# Shaping a minibinder against a DUF86 protein

The target is a DUF86 domain-containing protein from Methanomicrobiales.

Target sequence: MRDDMGRLPDIIEAIGRIFRVSCKGRDYFYDDEMAQVWVVHHLRILGEAVRGLSPEFRNANPGIPWSDIIGMRNIPVHHYFGIDRGMLSGKLLNMTCRY

The site is a largely helical surface bordered by loops, with both hydrophobic and charged side chains. The binder has 85 residues and three helices.

Starting binder: DEEEEEMKKIRRTIKKFLKELKKMVESGKFEMDEDMKEKFKEYVEKYEKLLKSGTSSRESPEKVLGVLLKLLMILLKFFFFPPPQ

Predicted starting complex, target first:
């Protein structure tokens, strides 16, 4: 519980940093390499922080796609500056189908 | 104490992001399909209610995080699926 609480600010901060780019629009994201790097970087931070959450915490929230979120950290390794839009889109599509 | 202070930081951060998310939806800068717009609005409203009703009753941080992650997943789908022309 306490270890999980210590990770929440980092997770929320990473989400917020992704949202700040999102609020500027899709065209901005696709046209600005720094925005792409920013989003990919914080998706990695988010995935690592979520992976550090306890199984108890994750089991209390079974509706969240934990494995998909954790898996996002792997995308930057293969496509750091050239995001594979097809692969990432497929992951998001699977997440939305589960909702 | 430490957990209470962390929850205050979390709630302040969440309020800021909900305000930015509402601005984004109202701005019209994103083309979302109608189903995603409805889900997005629904989750934002649910989360705002949780913040108002749960601030004094200590709503579970896991539930708060779950709503934020669902909102993030919706946003990421929007970014990575090109809109129709």
């Amino acid at each position: 519980m306490r270890d999980d609480m210590g990770r929440l600010p980092d997770i929320i901060e990473a989400i917020g940093r992704i949202f700040r780019v999102s609020c500027k629009g899709r065209d901005y994201f696709y046209d600005d390499e720094m925005a792409q790097v920013w989003v990919v970087h914080h998706l990695r931070i988010l995935g690592e922080a979520v992976r550090g959450l306890s199984p108890e915490f994750r089991n209390a929230n079974p509706g969240i796609p934990w494995s998909d979120i954790i898996g996002m950290r792997n995308i930057p390794v293969h496509h750091y500056f050239g995001i594979d839009r097809g692969m990432l889109s497929g992951k998001l599509l699977n997440m939305t189908c589960r909702y | 104490d430490e957990e209470e202070e962390e929850m205050k930081k979390i709630r302040r951060t969440i309020k800021k992001f909900l305000k930015e998310l509402k601005k984004m939806v109202e701005s019209g800068k994103f083309e979302m399909d109608e189903d995603m717009k409805e889900k997005f609005k629904e989750y934002v409203e649910k989360y705002e209610k949780l913040l108002k009703s749960g601030t004094s009753s200590r709503e579970s941080p896991e539930k708060v995080l779950g709503v934020l992650l669902k909102l993030l997943m919706i946003l990421l789908k929007f970014f990575f699926f090109p809109p129709p022309q």

All structures and binding effects here are computed, and none is measured. Each candidate is compared with the parent sequence, the best design up to that point. Mutations always refer to the binder, which initially has no reliable placement on the target.

## 1. E2→M, L69→M, F80→L

With E2→M in helix 1 and L69→M and F80→L in helix 3, predicted binding stays level. The helix 3 changes exchange one hydrophobic side chain for another. Neither design docks convincingly, so there are no contacts to interpret, and the parent stays.

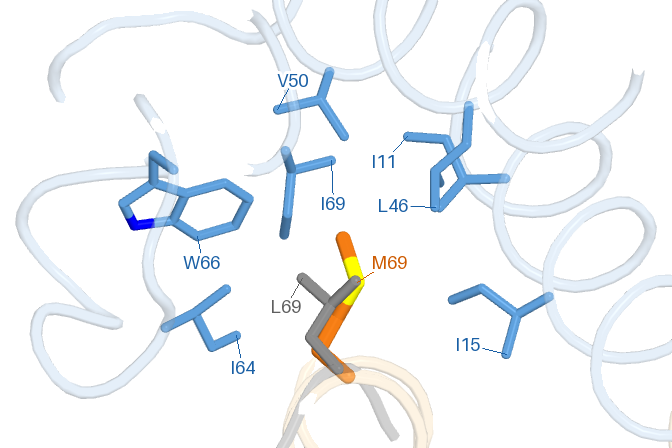
L69→M with target I15, L46, I64 and W66; close-ups show the old side chain gray, the new one orange and target residues blue. Here and below, any dashes link polar atoms that lie close in one sampled model; only those that persist from model to model count as bonds in the text.

## 2. F30→M, P61→H, F78→M

I'd call F30→M, P61→H and F78→M neutral for predicted binding. Flexible methionines replace aromatic rings in a loop and in helix 3, which also loses a proline. The placement remains uncertain, and none is kept.

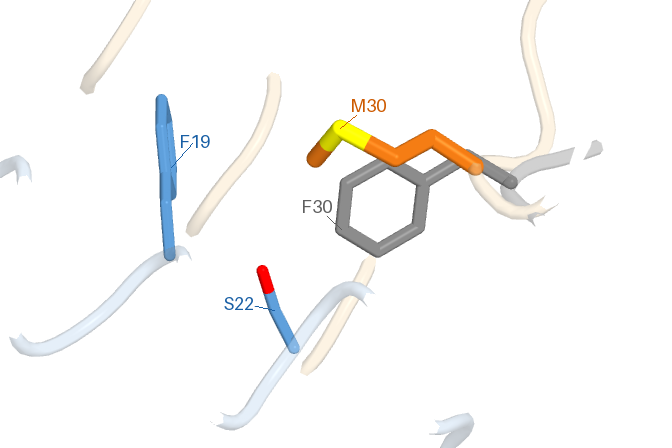
F30→M with target F19 and S22, the old binder overlaid on the new pose.

## 3. L75→Y, P83→W

The L75→Y, P83→W variant brings no computed gain and no loss. Large aromatics enter helix 3 and the tail, but the extra surface yields no defined interface. The parent stands.

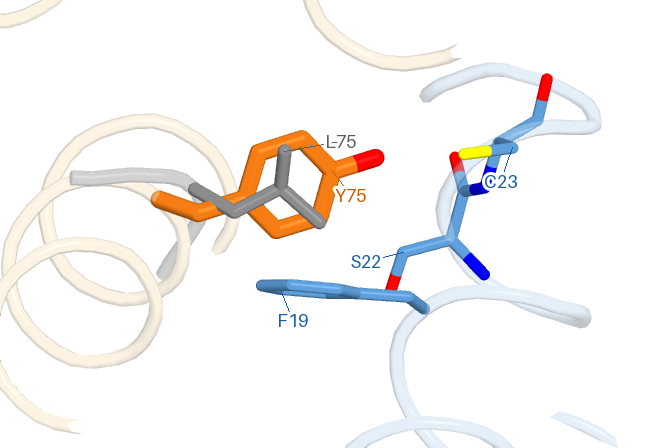
L75→Y with target F19, S22 and C23.

## 4. L68→I, L71→R, F81→L

What L68→I, L71→R and F81→L do to predicted binding is reduce it. Helix 3 takes on β-branching and a charge, while the following loop loses a ring. Without a trustworthy complex I cannot say which matters. All are discarded.

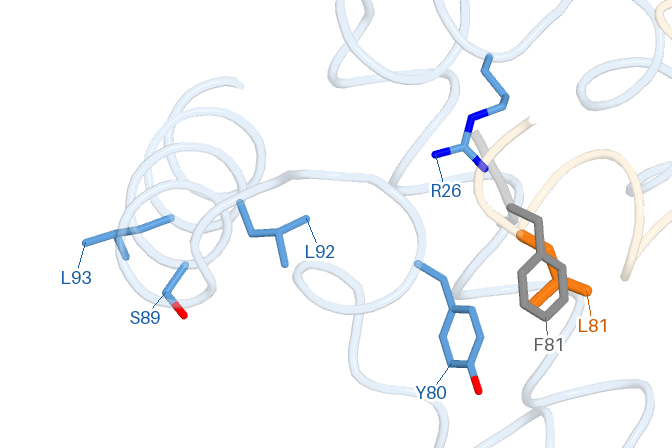
F81→L with target R26, S89, L92 and L93.

## 5. F30→V, P83→N

Here we examine F30→V and P83→N, and modelled binding is essentially unaffected. One loop side chain shrinks and the other becomes polar. The binder still has no settled position, so the parent remains.

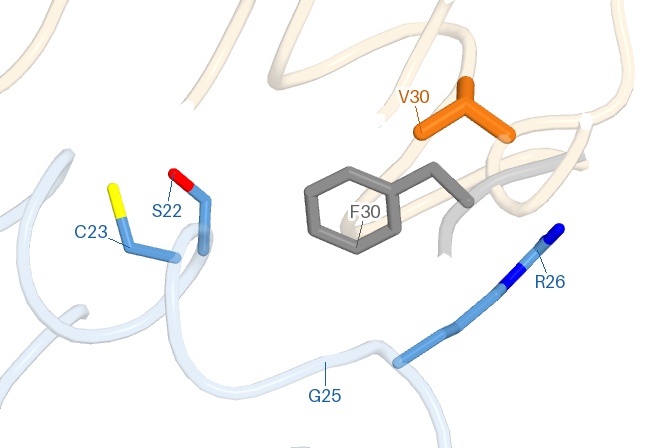
F30→V with target S22, C23, G25 and R26.

## 6. F79→D, F80→Y

With F79→D and F80→Y in place, predicted binding falls, and both are dropped. The end of helix 3 gains a carboxylate and a hydroxyl. Losing hydrophobic character may be the cost, though no dependable contacts support that reading.

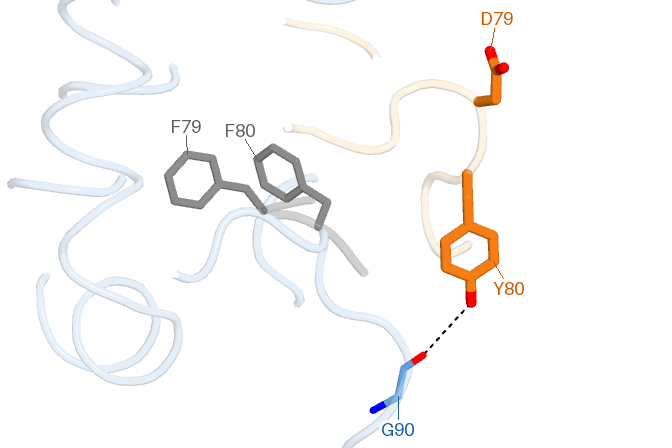
F79→D and F80→Y with target G90, the old binder overlaid on the new pose.

## 7. L65→W, L76→I, K77→L

I'd call L65→W, L76→I and K77→L a losing set for predicted binding. Helix 3 becomes bulkier and loses a charge, yet docking stays unresolved, leaving the decline unexplained. We keep the parent.

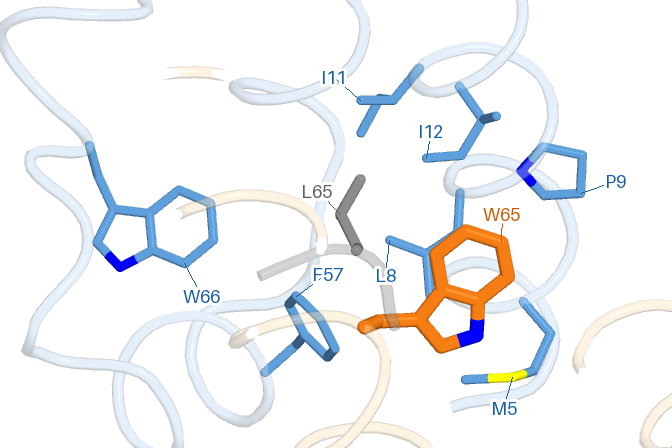
L65→W with target L8, I11, F57 and W66.

## 8. E6→Q, F17→Q, F78→Y

The E6→Q, F17→Q, F78→Y variant is a keeper, predicted to bind far better, and a credible complex now appears.

In helix 1, Q17 hydrogen-bonds to the backbone of target I12 and rests against target G16. Q6 only grazes target P9, as Y78 in helix 3 does target R26. Glycine leaves the neighbouring backbone accessible, and an amide can exploit that where phenylalanine cannot. That makes Q17 an attractive explanation, but the mutations are not separated. All three enter the parent sequence.

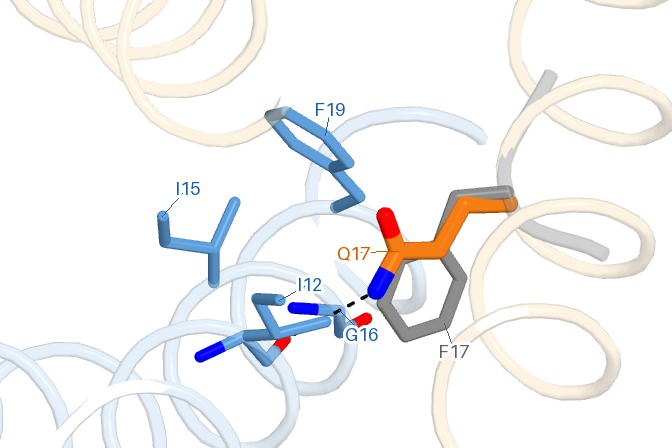
F17→Q with target I12, I15, G16 and F19.

## 9. L21→M, L69→N, L75→Q

The predicted effect of L21→M, L69→N and L75→Q is to reduce binding sharply, and the defined pose is lost. In the parent, L21 and L75 lie against target F19, while L69 sits among target I15, I64 and W66. Amides are costly to bury without hydrogen-bond partners, so I suspect the two polar substitutions. The set is rejected.

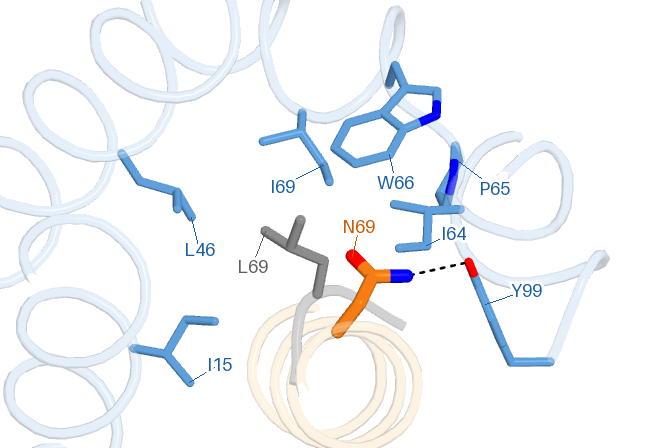
L69→N with target I15, L46, I64 and W66.

## 10. Q17→L, L69→N, L71→F

Next come Q17→L, L69→N and L71→F, which greatly diminish computed binding. Again the binder cannot be placed reliably. Leucine cannot supply Q17's hydrogen bond to target I12, and asparagine again occupies a hydrophobic position; L71 only brushes target F19 in the parent. L69→N is common to both collapses, which is suggestive without isolating it. The parent stays.

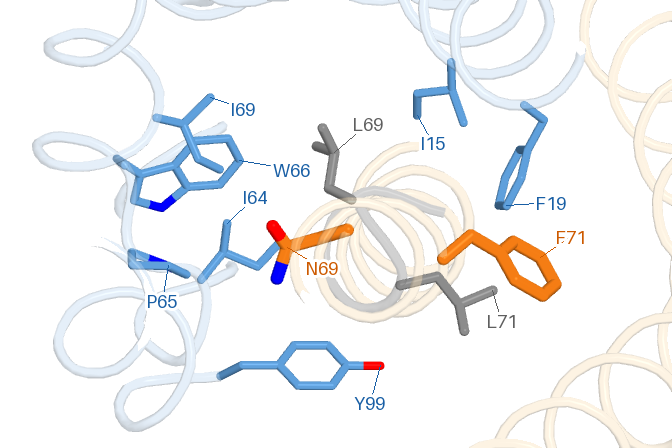
L69→N and L71→F with target I15, F19, I64 and W66.

## 11. E62→N, L65→F, Y78→L

With E62→N, L65→F and Y78→L in helix 3, predicted binding falls steeply and the docking becomes uncertain. The parent's E62 contacts target F57, L65 fits against target L8 and F57, and Y78 is marginal beside target R26. A rigid ring at 65 may crowd that fit, though the other changes could contribute. None carries forward.

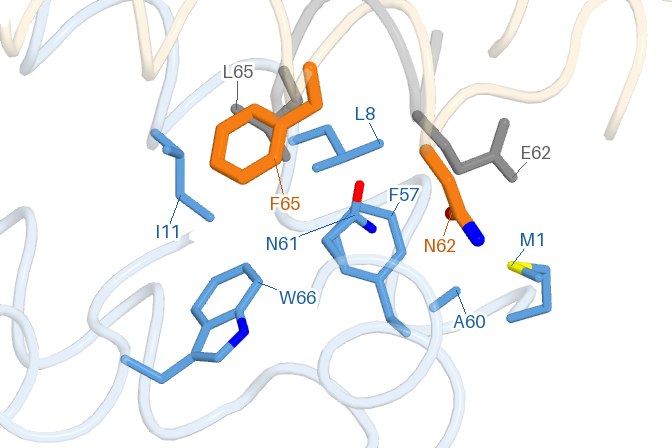
L65→F and E62→N with target L8, I11, F57 and N61.

## 12. M24→I, F79→L

I'd call M24→I with F79→L neutral in the predictions. In helix 1, I24 retains methionine's contact with target C23 and adds target S22. L79 gives up target R26 but keeps target S22 and F29 and the backbone hydrogen bond to target Y30. Both may be tolerated, or a gain may cancel a loss. The parent is unchanged.

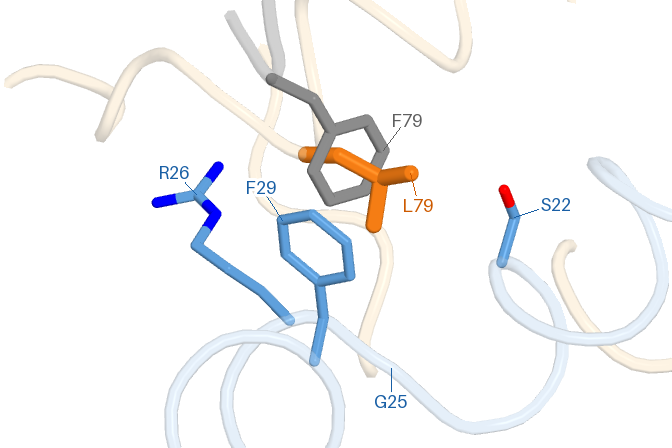
F79→L with target S22, G25, R26 and F29.

## 13. L69→I, L72→M, Y78→E

The L69→I, L72→M, Y78→E variant is one to drop, with weaker predicted binding. Isoleucine at 69 keeps target I64 and reaches target I69, but loses target I15 and W66. Methionine at 72 trades target I18 for L46 while retaining I15 and F19.

A backbone hydrogen bond from E78 to target R26 and a new contact between Q6 and target M5 evidently do not compensate. I infer that shape matters on this face of helix 3, as well as hydrophobicity.

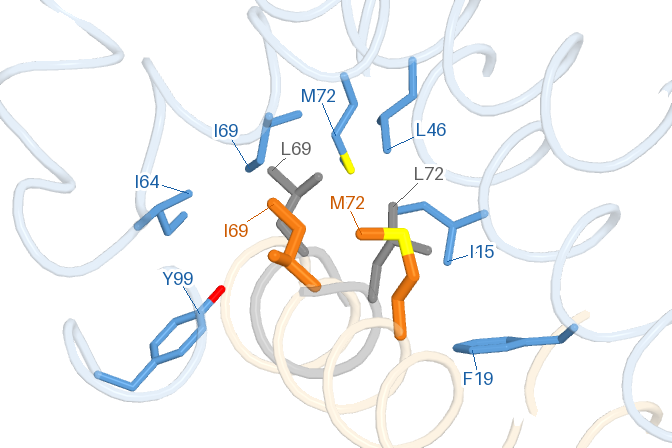
L69→I and L72→M with target I15, F19, L46 and I64.

## 14. I14→F, M24→I

What I14→F and M24→I do to modelled binding is improve it greatly. In helix 1, F14 makes solid contact with target I12, which isoleucine scarcely reached, and I24 moves from target C23 to F19 and S22.

The pose shifts too. Q6 meets target M5, K9 meets target P9, and K16 forms a salt bridge with target E13, while F79 leaves target F29. Since M24→I brought no net gain in candidate 12, the ring's longer reach is the tempting explanation, but neither mutation is tested alone. Both join the parent sequence.

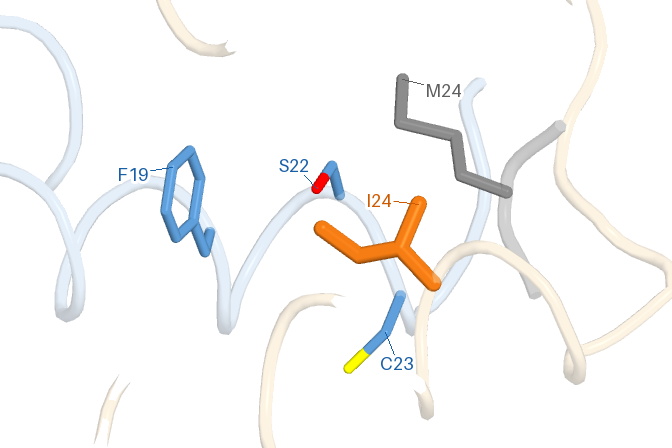
M24→I with target F19, S22 and C23.

## 15. E20→Q, L21→F

Here we examine E20→Q and L21→F in helix 1; computed binding is strongly diminished. E20 lies against target R20, whereas neutral Q20 only skims target R20 and F19. F21 still touches target F19, as leucine did, but binder L68 loses that ring.

Elsewhere, K29 leaves target G25, F30 gains target S22, and F79 regains target F29 while switching its backbone hydrogen bond from target R26 to Y30. Lost charge complementarity and crowding around target F19 are both plausible causes. Neither mutation is retained.

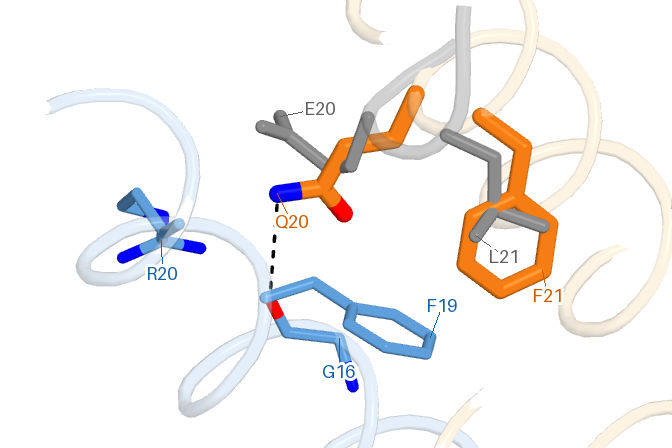
E20→Q and L21→F with target G16, F19 and R20.

## 16. Q6→N, K70→E, L76→E

With Q6→N, K70→E and L76→E in place, predicted binding falls a long way. The shorter N6 loses target M5 and just reaches target G6. In helix 3, K70 lies along target I64, C97 and Y99, but glutamate holds no lasting contact. L76 nestles among target L43, M72 and L92, and E76 keeps only M72.

Binder E62 also loses target A60 and its backbone hydrogen bond to target N61, and F81 loses its backbone hydrogen bond to target S89. A carboxylate in the hydrophobic pocket probably loosens the whole helix, though the charge reversal at 70 could too. The parent stands.

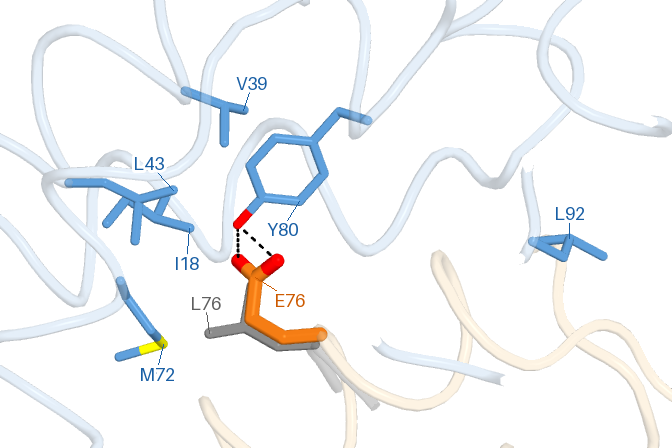
L76→E with target V39, L43, M72 and L92.

## 17. T13→L, K29→D, E62→K

I'd call T13→L, K29→D and E62→K a winning set for predicted binding, and all are kept. In helix 1, L13 extends threonine's contact with target I12 to P9 and E13. Q17 gains target F19, and K23 gains target C23.

Despite their reversed charges, loop residue D29 still touches target G25, and K62 keeps target F57 and the backbone hydrogen bond to target N61, losing target A60. Leucine's broader coverage and better helix propensity offer the simplest explanation, though credit belongs to the set.

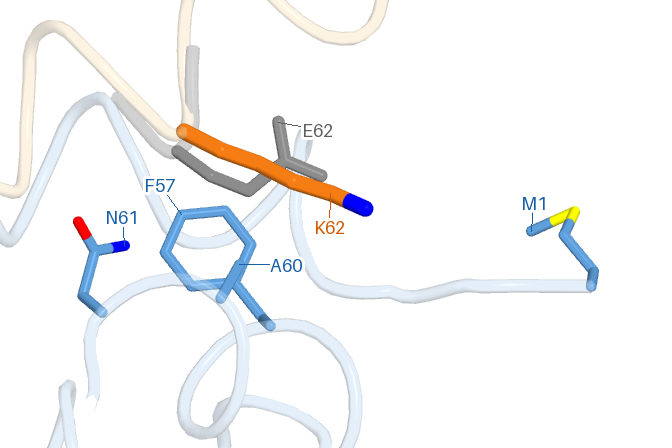
E62→K with target F57, A60 and N61.

## What the target wants

Candidate 17 is the best overall, with a confidently modelled interface and far better predicted binding than the start. It carries E6→Q, T13→L, I14→F, F17→Q, M24→I, K29→D, E62→K and F78→Y.

Final binder: DEEEEQMKKIRRLFKKQLKELKKIVESGDFEMDEDMKEKFKEYVEKYEKLLKSGTSSRESPKKVLGVLLKLLMILLKYFFFPPPQ

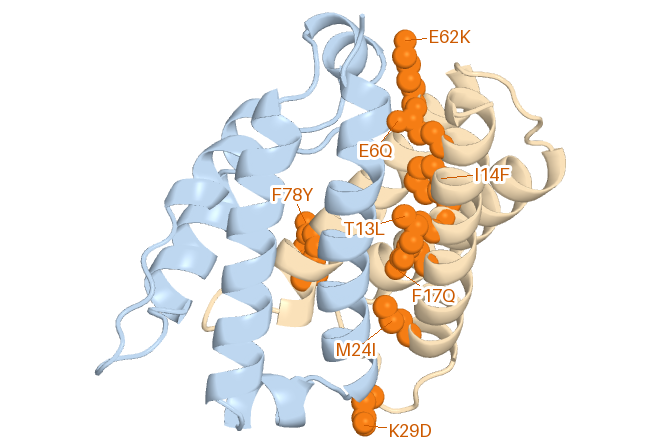
The final complex, target pale blue and binder pale orange, with side chains that differ from the start as orange spheres.

The predictions favor a hydrophobic helix 3, with leucine at 65 against target I11 and F57, at 69 against target I15 and W66, at 72 against target I15, I18 and F19, and at 76 against target L43, M72 and L92. Binder F80 and F81 extend that surface over target F29 and V39, while K70 lies along the target's C-terminal loop.

On helix 1, they favor large hydrophobics at 13 and 14 over target I12, glutamine at 17, and glutamate at 20 beside target R20. Aliphatic L21 and I24 surround target F19 together with L68 and L75 of helix 3.

Most mutations come in groups, so the cautions are inferences. The predictions argue against polar or charged residues at 69 and 76, acid at 70, aromatic bulk at 21 or 65, and reshaping the leucines at 69 and 72.